Designing a nanobody against a Streptomyces DUF3846 domain

A protein surface that mixes leucines with charged and polar groups poses a chemical problem: a binder must shield the hydrocarbon from water without stranding charges or hydrogen-bonding groups. Our example is a DUF3846 domain-containing protein from Streptomyces, paired with a nanobody.

Target sequence: MPAAAFALILHPDASFRVIEWPRTGNTLSILYREIDCTSITVVDLSPEVSMWLDDEGILKNSPVNFPALQLYALTAPVHQTYHGTTVFTGGPDARGDTKGLTLDNCQALLKLVGIDVPTIPDPRTN

Starting nanobody: QVQLVESGGGLVQPGRSLRLSCAASGYTLSNGLTAWYRQAPGKQRELVASIFINDRTKYADSVKGRFTISRDNGKNTVYLQMNSLKPEDTAVYYCNVIGTDYWGQGTQVTVSS

The two are predicted to dock like this:
């Protein structure tokens, strides 16, 4: 079974990174670091996929994240824009901790917004 | 506890059709993002089609216009209707709930003359 040990970082300019997502521990500090914000919020694409972003992105005039908006639009009618760097993770586990995604999950999310990456490098091997 | 079972694969000639099924138990497919993937020998698994909670769909460019994903909530089953099959569609087809490690064992589709 592929490990669900990753998160997908998706930037407004459509650049991306795949990072390690620890099974337990200080995942909130990862989110603050990668999103570069002081107030974080989450938007669920499904019970199994969460999108994390700056709660104050609009107030700060951060750029619209069109790839993230495209992903949201596939799940629900758009009611607002999403701004700045976004991080995609799995949903909560039975303990309420945020799960990671597999590399296949990350590739699927990227492909859904037109970012075709044949092989996502495993960040643990670099 | 969660099981996904793919079926409907087979050996067919180019230009023919197949309908794949992904039946779930222990998970309600209408609550999640369900996708069909395929993996040809020696290649990485690739996303083929996705169906979202709101019934929107997305397709890989290579299958767009030929394949249709659908869901029957009463049967807790997601389908892939595969028309105008080509030899390059030959692969093992898997269903998955995006964001999870729930996978079926796959169903083989072979398109050859």
């Amino acid at each position: 079974m592929p490990a669900a040990a990753f998160a997908l970082i998706l930037h407004p300019d459509a650049s991306f990174r795949v990072i390690e997502w620890p099974r337990t521990g200080n995942t909130l500090s990862i989110l603050y670091r990668e999103i570069d914000c002081t107030s974080i919020t989450v938007v669920d694409l499904s019970p199994e996929v969460s999108m994390w972003l700056d709660d104050e992105g609009i107030l700060k005039n951060s750029p619209v994240n069109f790839p993230a908006l495209q992903l949201y639009a596939l799940t629900a009618p758009v009611h607002q824009t999403y701004h700045g760097t976004t991080v995609f993770t799995g949903g909560p586990d039975a303990r309420g901790d945020t799960k990671g995604l597999t590399l296949d999950n990350c590739q699927a999310l990227l492909k859904l917004v037109g970012i075709d990456v044949p092989t996502i490098p495993d960040p643990r091997t670099n | 506890q969660v099981q996904l079972v793919e079926s409907g694969g087979g050996l067919v000639q180019p230009g023919r059709s197949l309908r794949l099924s992904c039946a779930a138990s222990g998970y309600t497919l209408s609550n999640g993002l369900t996708a069909w993937y395929r993996q040809a020998p020696g290649k990485q698994r690739e996303l083929v089609a996705s169906i979202f909670i709101n019934d929107r769909t997305k397709y890989a460019d290579s299958v767009k216009g030929r394949f249709t994903i659908s869901r029957d909530n009463g049967k807790n089953t997601v389908y892939l209707q595969m028309n105008s099959l080509k030899p390059e569609d030959t692969a093992v087809y898997y269903c998955n709930v995006i964001g999870t490690d729930y996978w079926g064992q796959g169903t083989q589709v072979t398109v050859s003359s």

All structures and binding effects here are computed rather than measured. Numbering is sequential along each chain and follows no antibody scheme. Mutations are always in the binder, and each variant is compared with the template, the best design so far.

At the start, the binder's CDR1 loop lies by target S46 and E48, while CDR2 meets target L74 and L112 on two helices. Framework residues R45 and E46 form salt bridges with target D104 and K111.

Variant 1. Basically, G32F with K58F pushes predicted binding upward. In CDR1, glycine makes no steady contact, whereas F32 rests against target P47 and E48. In CDR2, K58 touches target L74 and L112 and hydrogen-bonds to the L112 backbone; F58 instead lies against target K111 and L112. Both rings probably bury hydrocarbon, though this variant cannot divide the credit. It becomes the template.

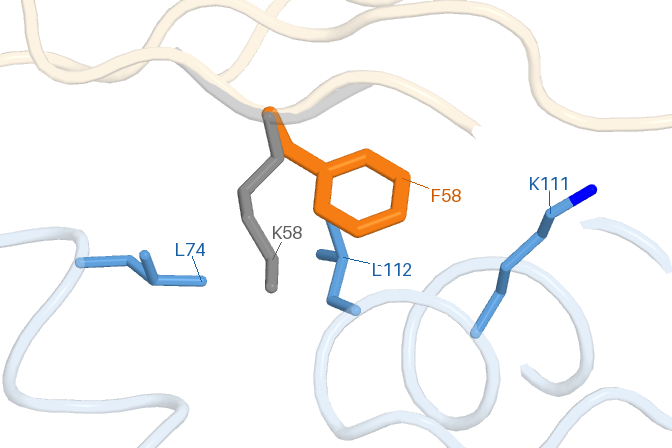
K58F beside target L74, K111 and L112, with the old side chain gray, the new one orange and target residues blue. These views use one predicted model apiece and draw its polar contacts as dashes; the discussion ignores those that don't recur across predictions.

Variant 2. I98N yields a binder predicted to grip the target far less firmly than the template. In CDR3, I98 only grazes the target, including V49, L109 and L112, yet asparagine leaves no reliable docked structure. An amide may be costly in such nonpolar surroundings. I98 stays.

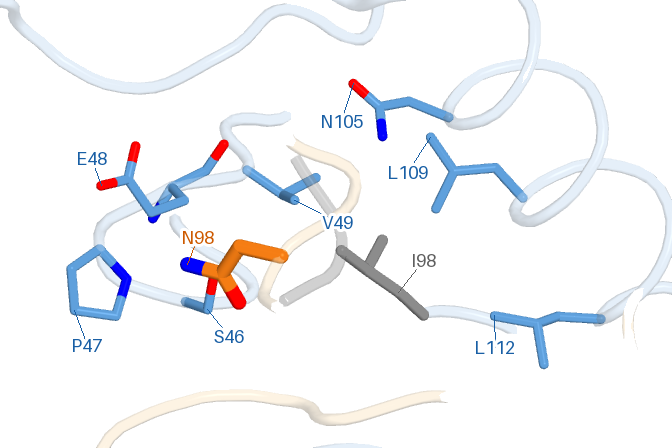
I98N, overlaid on the template's pose, near target V49, N105, L109 and L112.

Variant 3. The modelled interface after F58K is plausibly much less stable. Restoring lysine removes the ring from target K111 and L112, and no dependable pose emerges. Because F32 remains, this reversal shows that F58 matters in its own right, and we keep it.

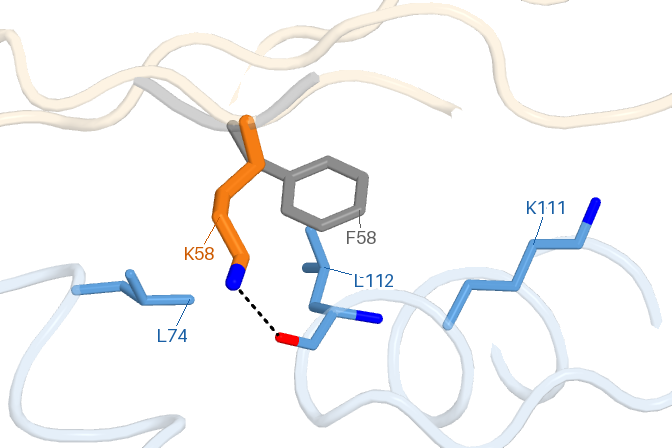
F58K with target L74, K111 and L112.

Variant 4. F58D is worth a look, because it impairs predicted binding. Aspartate still touches target L112 but forms no salt bridge with target K111, and the bridge from binder E46 to that lysine disappears. Position 58 seems to profit more from nonpolar surface than from an opposite charge. The template stands.

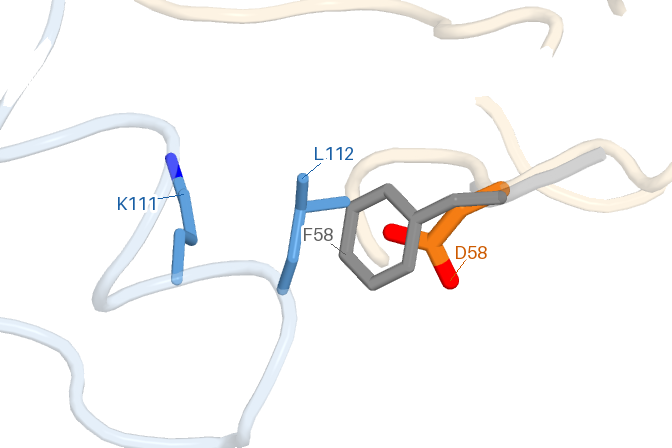
F58D next to target K111 and L112.

Variant 5. L33D with F52L pushes computed binding sharply downward. In the template, L33 in CDR1 contacts target S46, and F52 in CDR2 spans target L74 and L112. The variant cannot be placed with confidence. A buried charge, a smaller hydrophobe or both could be responsible, and neither mutation is kept.

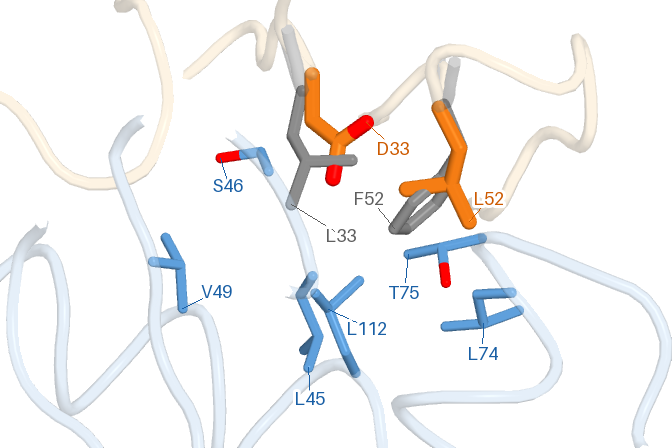
L33D and F52L, overlaid on the template's pose, near target S46, L74 and L112.

Variant 6. Y27F with R56L yields a much looser predicted grip. Without its hydroxyl, residue 27 in CDR1 loses both its hydrogen bond and its packing with target E48. In CDR2, L56 still touches target L74 but cannot replace arginine's hydrogen bond to the backbone of target A73. Either loss may contribute, and both mutations are dropped.

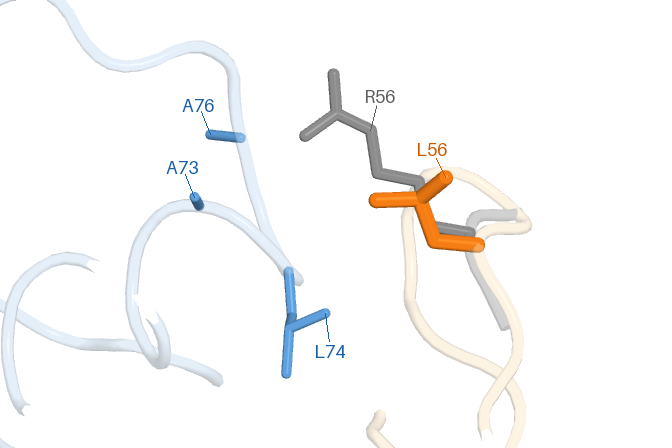
R56L near target A73, L74 and A76.

Variant 7. After N96L, the modelled interface is plausibly less stable. Both side chains merely brush target N105 from the base of CDR3. Elsewhere, binder Y37, E46 and D101 lose contacts with target A108, K111 and T102, respectively. The local contacts do not explain this, though leucine may shift the loop. N96 stays.

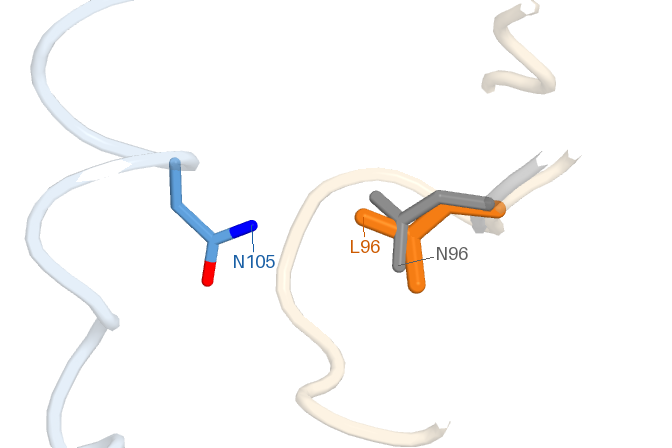
N96L beside target N105.

Variant 8. N31S with F58K deserves a look, because it greatly impairs predicted binding. Residue 31 in CDR1 is peripheral in either form. K58 recovers its original contacts with target L74 and L112, backbone hydrogen bond included, but lacks the ring's packing on target K111. Given variant 3, lysine is the likelier cause. We keep the template.

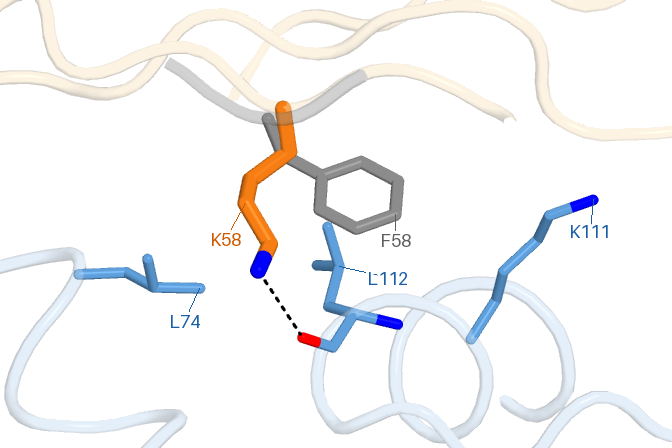
F58K among target L74, K111 and L112.

Variant 9. F52W with F58N pushes predicted binding far downward. Both phenylalanines that cover target L112 are replaced, one by a larger ring and one by a small amide, and no trustworthy pose results. Crowding and lost nonpolar contact are both possible, so neither is singled out or carried forward.

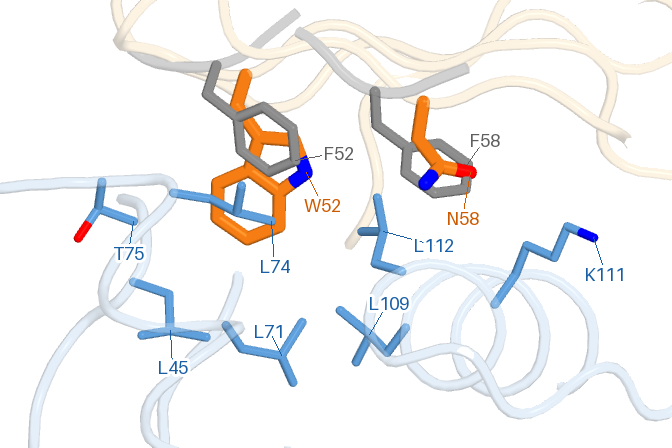
F52W and F58N with target L74, K111 and L112.

Variant 10. Y27E with D101E yields a binder expected to hold less firmly. E27 loses tyrosine's contacts with target E48, which may repel it. In CDR3, the longer E101 touches target A4 instead of T102, and the hydrogen bond from binder T100 to the backbone of target N105 disappears. The effects cannot be separated, and the template stands.

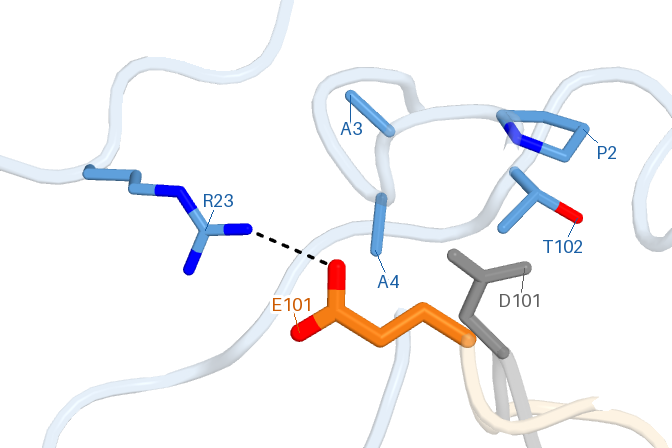
D101E near target A4 and T102.

Variant 11. The modelled interface after L33F is plausibly more stable. Leucine contacts target S46, whereas phenylalanine reaches target L45 on a strand and L74 on a helix. Binder I53 also gains a backbone-to-backbone hydrogen bond with target L74. Bridging two leucines apparently outweighs the loss of framework contacts, including the E46 salt bridge. This is the new template.

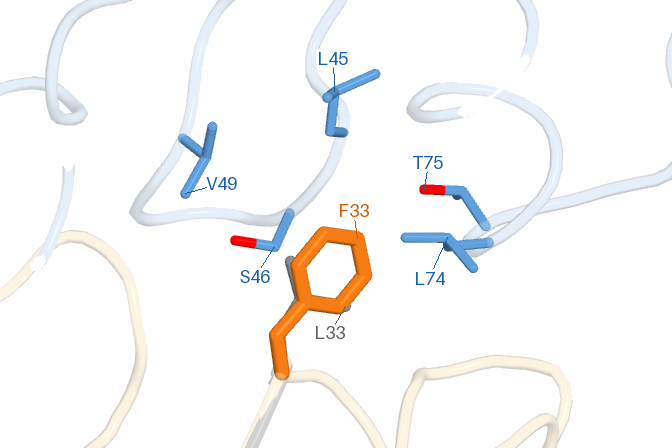
L33F among target L45, S46 and L74.

Variant 12. F32S with I98V merits a look, because it severely weakens predicted binding. Serine gives up the ring's contacts with target P47 and E48, and neighbouring F33 comes away from both its target leucines. V98 gains packing on target N105. F32 may help position CDR1, but valine could share the blame. Both mutations are discarded.

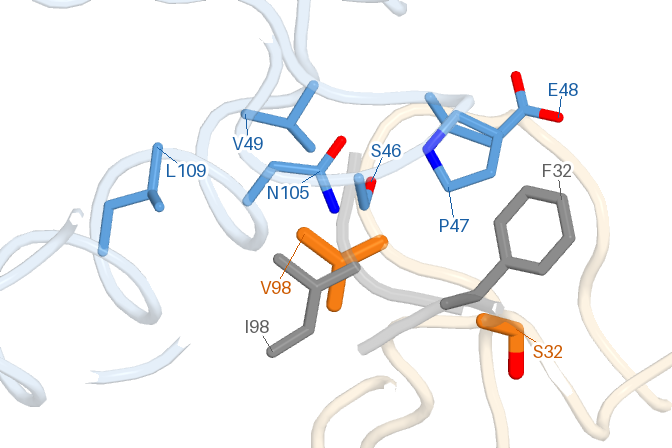
F32S and I98V near target P47, E48, N105 and L109.

Variant 13. Basically, R56K pushes predicted binding nowhere. In this template, arginine only skims target A73 and L74, and lysine skims A73 alone. Swapping one positive side chain for another at the rim seems to matter little. R56 stays.

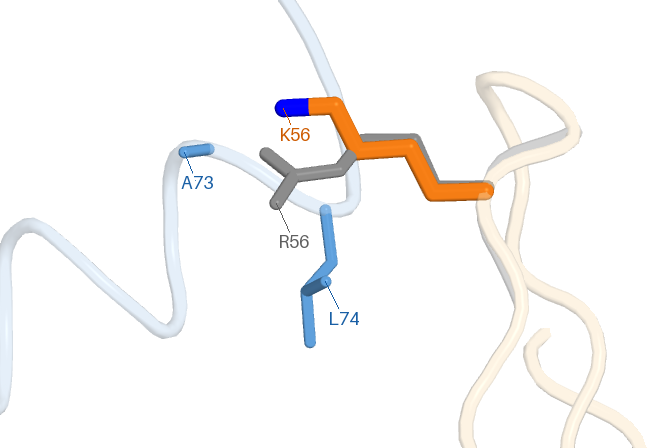
R56K beside target A73 and L74.

Variant 14. R56K with T100S yields a predicted grip about as firm as the template's. K56 makes no steady contact. In CDR3, serine loses threonine's packing on target E48 but keeps the backbone hydrogen bond with target N105, while binder V97 now touches E48. The threonine methyl looks dispensable, but the template is unchanged.

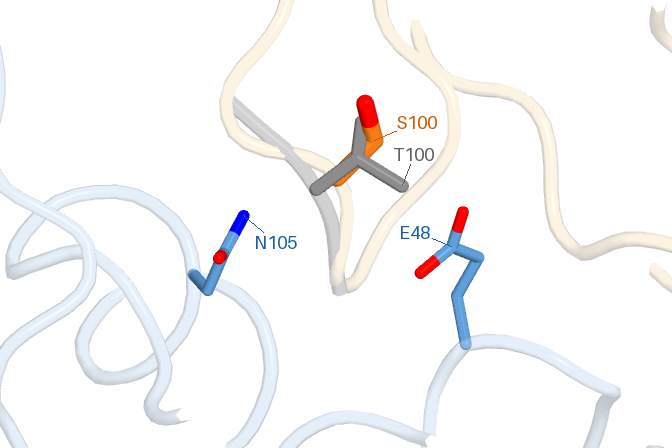
T100S near target E48 and N105.

Variant 15. After N96S with T100S, the modelled interface is plausibly more stable. S96 loses asparagine's faint touch on target N105, and S100 retains its backbone hydrogen bond there. Binder V97 and I98 now settle against target E48 and L109, respectively, although Y27 leaves E48. Variants 7 and 14 suggest that a small residue at 96 helps CDR3 seat itself, but N96S is never tested alone. Both mutations enter the template.

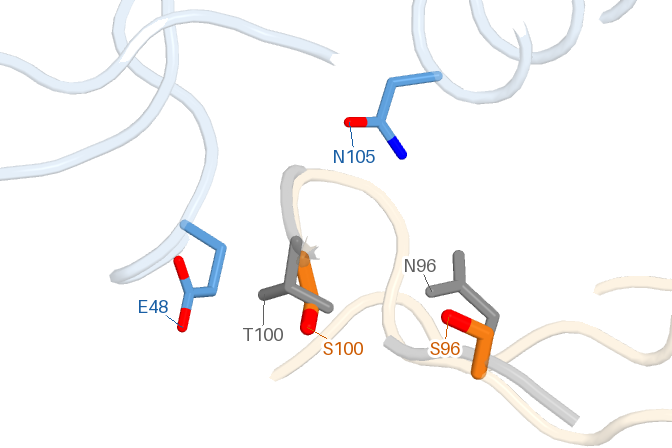
N96S and T100S with target E48 and N105.

Variant 16. F58Q is worth a look, because it strongly impairs predicted binding. Glutamine keeps contact with target L112 but not K111, and binder F33 loses target L45. Since a neutral amide also fares poorly, charge alone cannot explain this position's preferences; the ring's broad nonpolar face probably matters. F58 stays.

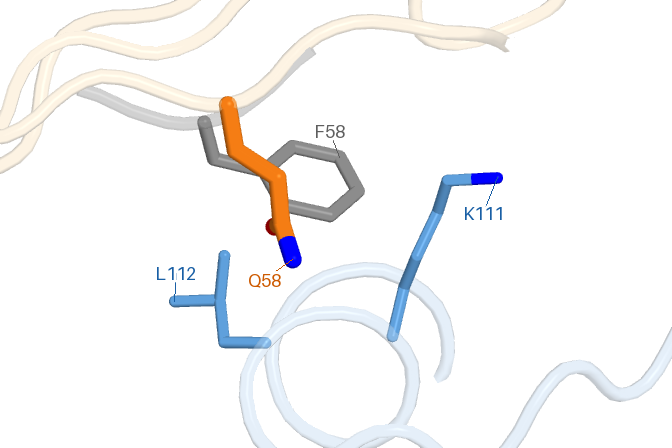
F58Q next to target K111 and L112.

Variant 17. F52W pushes computed binding steeply downward. Tryptophan retains target L74 and L112 and adds T75, but binder F33 loses its packing on L74, and binder I53 loses its backbone hydrogen bond to that leucine. The larger ring appears to gain contact by displacing its neighbours. F52 stays.

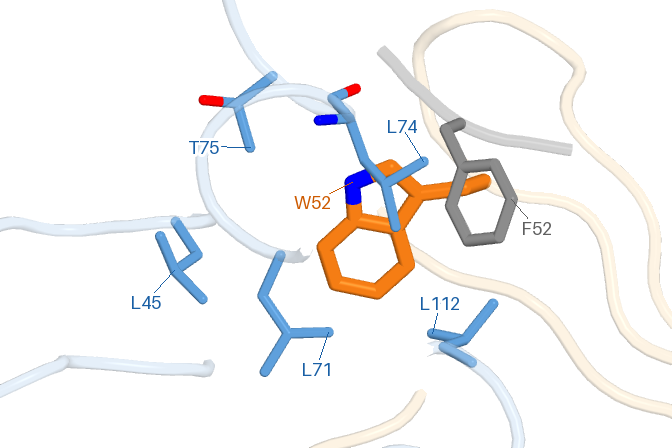
F52W among target L74, T75 and L112.

Variant 18. S50H with N54S yields a far weaker predicted grip. In the template's CDR2, S50 sits just within reach of target L112, while N54 hydrogen-bonds to the backbones of target A73 and L74. The variant has no reliable pose. Histidine may crowd the interface, or serine may disturb those bonds. Neither is kept.

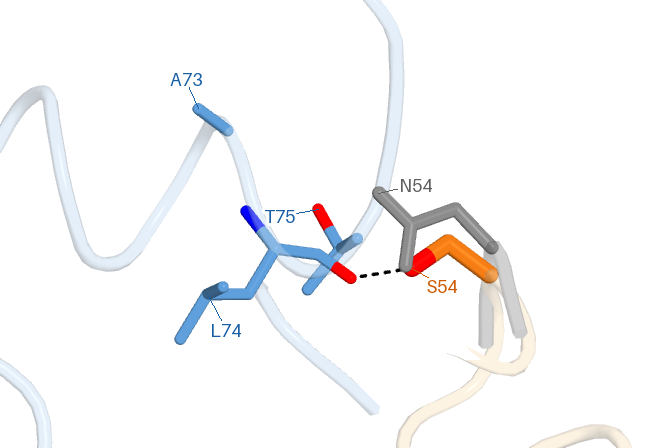
N54S beside target A73, L74 and T75.

The best design is variant 15, carrying G32F, L33F, K58F, N96S and T100S. It has a confidently modelled interface and is predicted to bind far better than the starting nanobody.

Final nanobody: QVQLVESGGGLVQPGRSLRLSCAASGYTLSNFFTAWYRQAPGKQRELVASIFINDRTFYADSVKGRFTISRDNGKNTVYLQMNSLKPEDTAVYYCSVIGSDYWGQGTQVTVSS

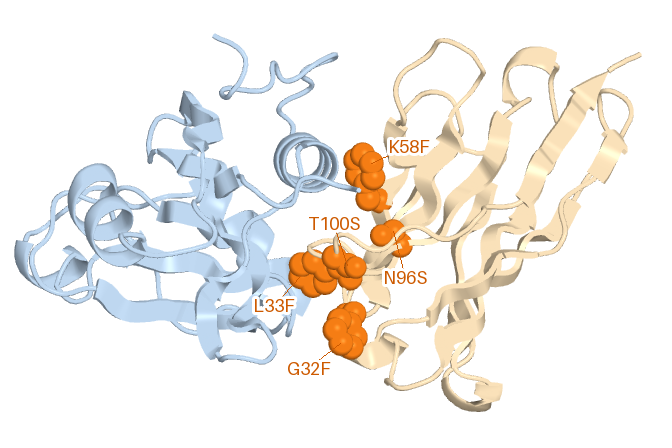
The final complex, with the target pale blue, the binder pale orange and the side chains that differ from the start as orange spheres.

What does this target want? The predictions favor phenylalanines over its nonpolar surface: binder F33 across target L45 and L74, F52 across target L74 and L112, and F58 against target K111 and L112. Binder F32 covers target P47 and E48, though its contribution is never isolated. Around these rings, the favored design keeps hydrophobic I98 by target L109, small serines at 96 and 100, and hydrogen bonds from I53 and N54 to the target backbone at A73 and L74. The rim accepts arginine or lysine at 56, and the starting salt bridges appear expendable.

The predictions disfavor charged or amide side chains at binder position 58, asparagine at 98, leucine at 96 and tryptophan at 52. They favor added bulk where it reaches nonpolar target surface without displacing neighbouring contacts.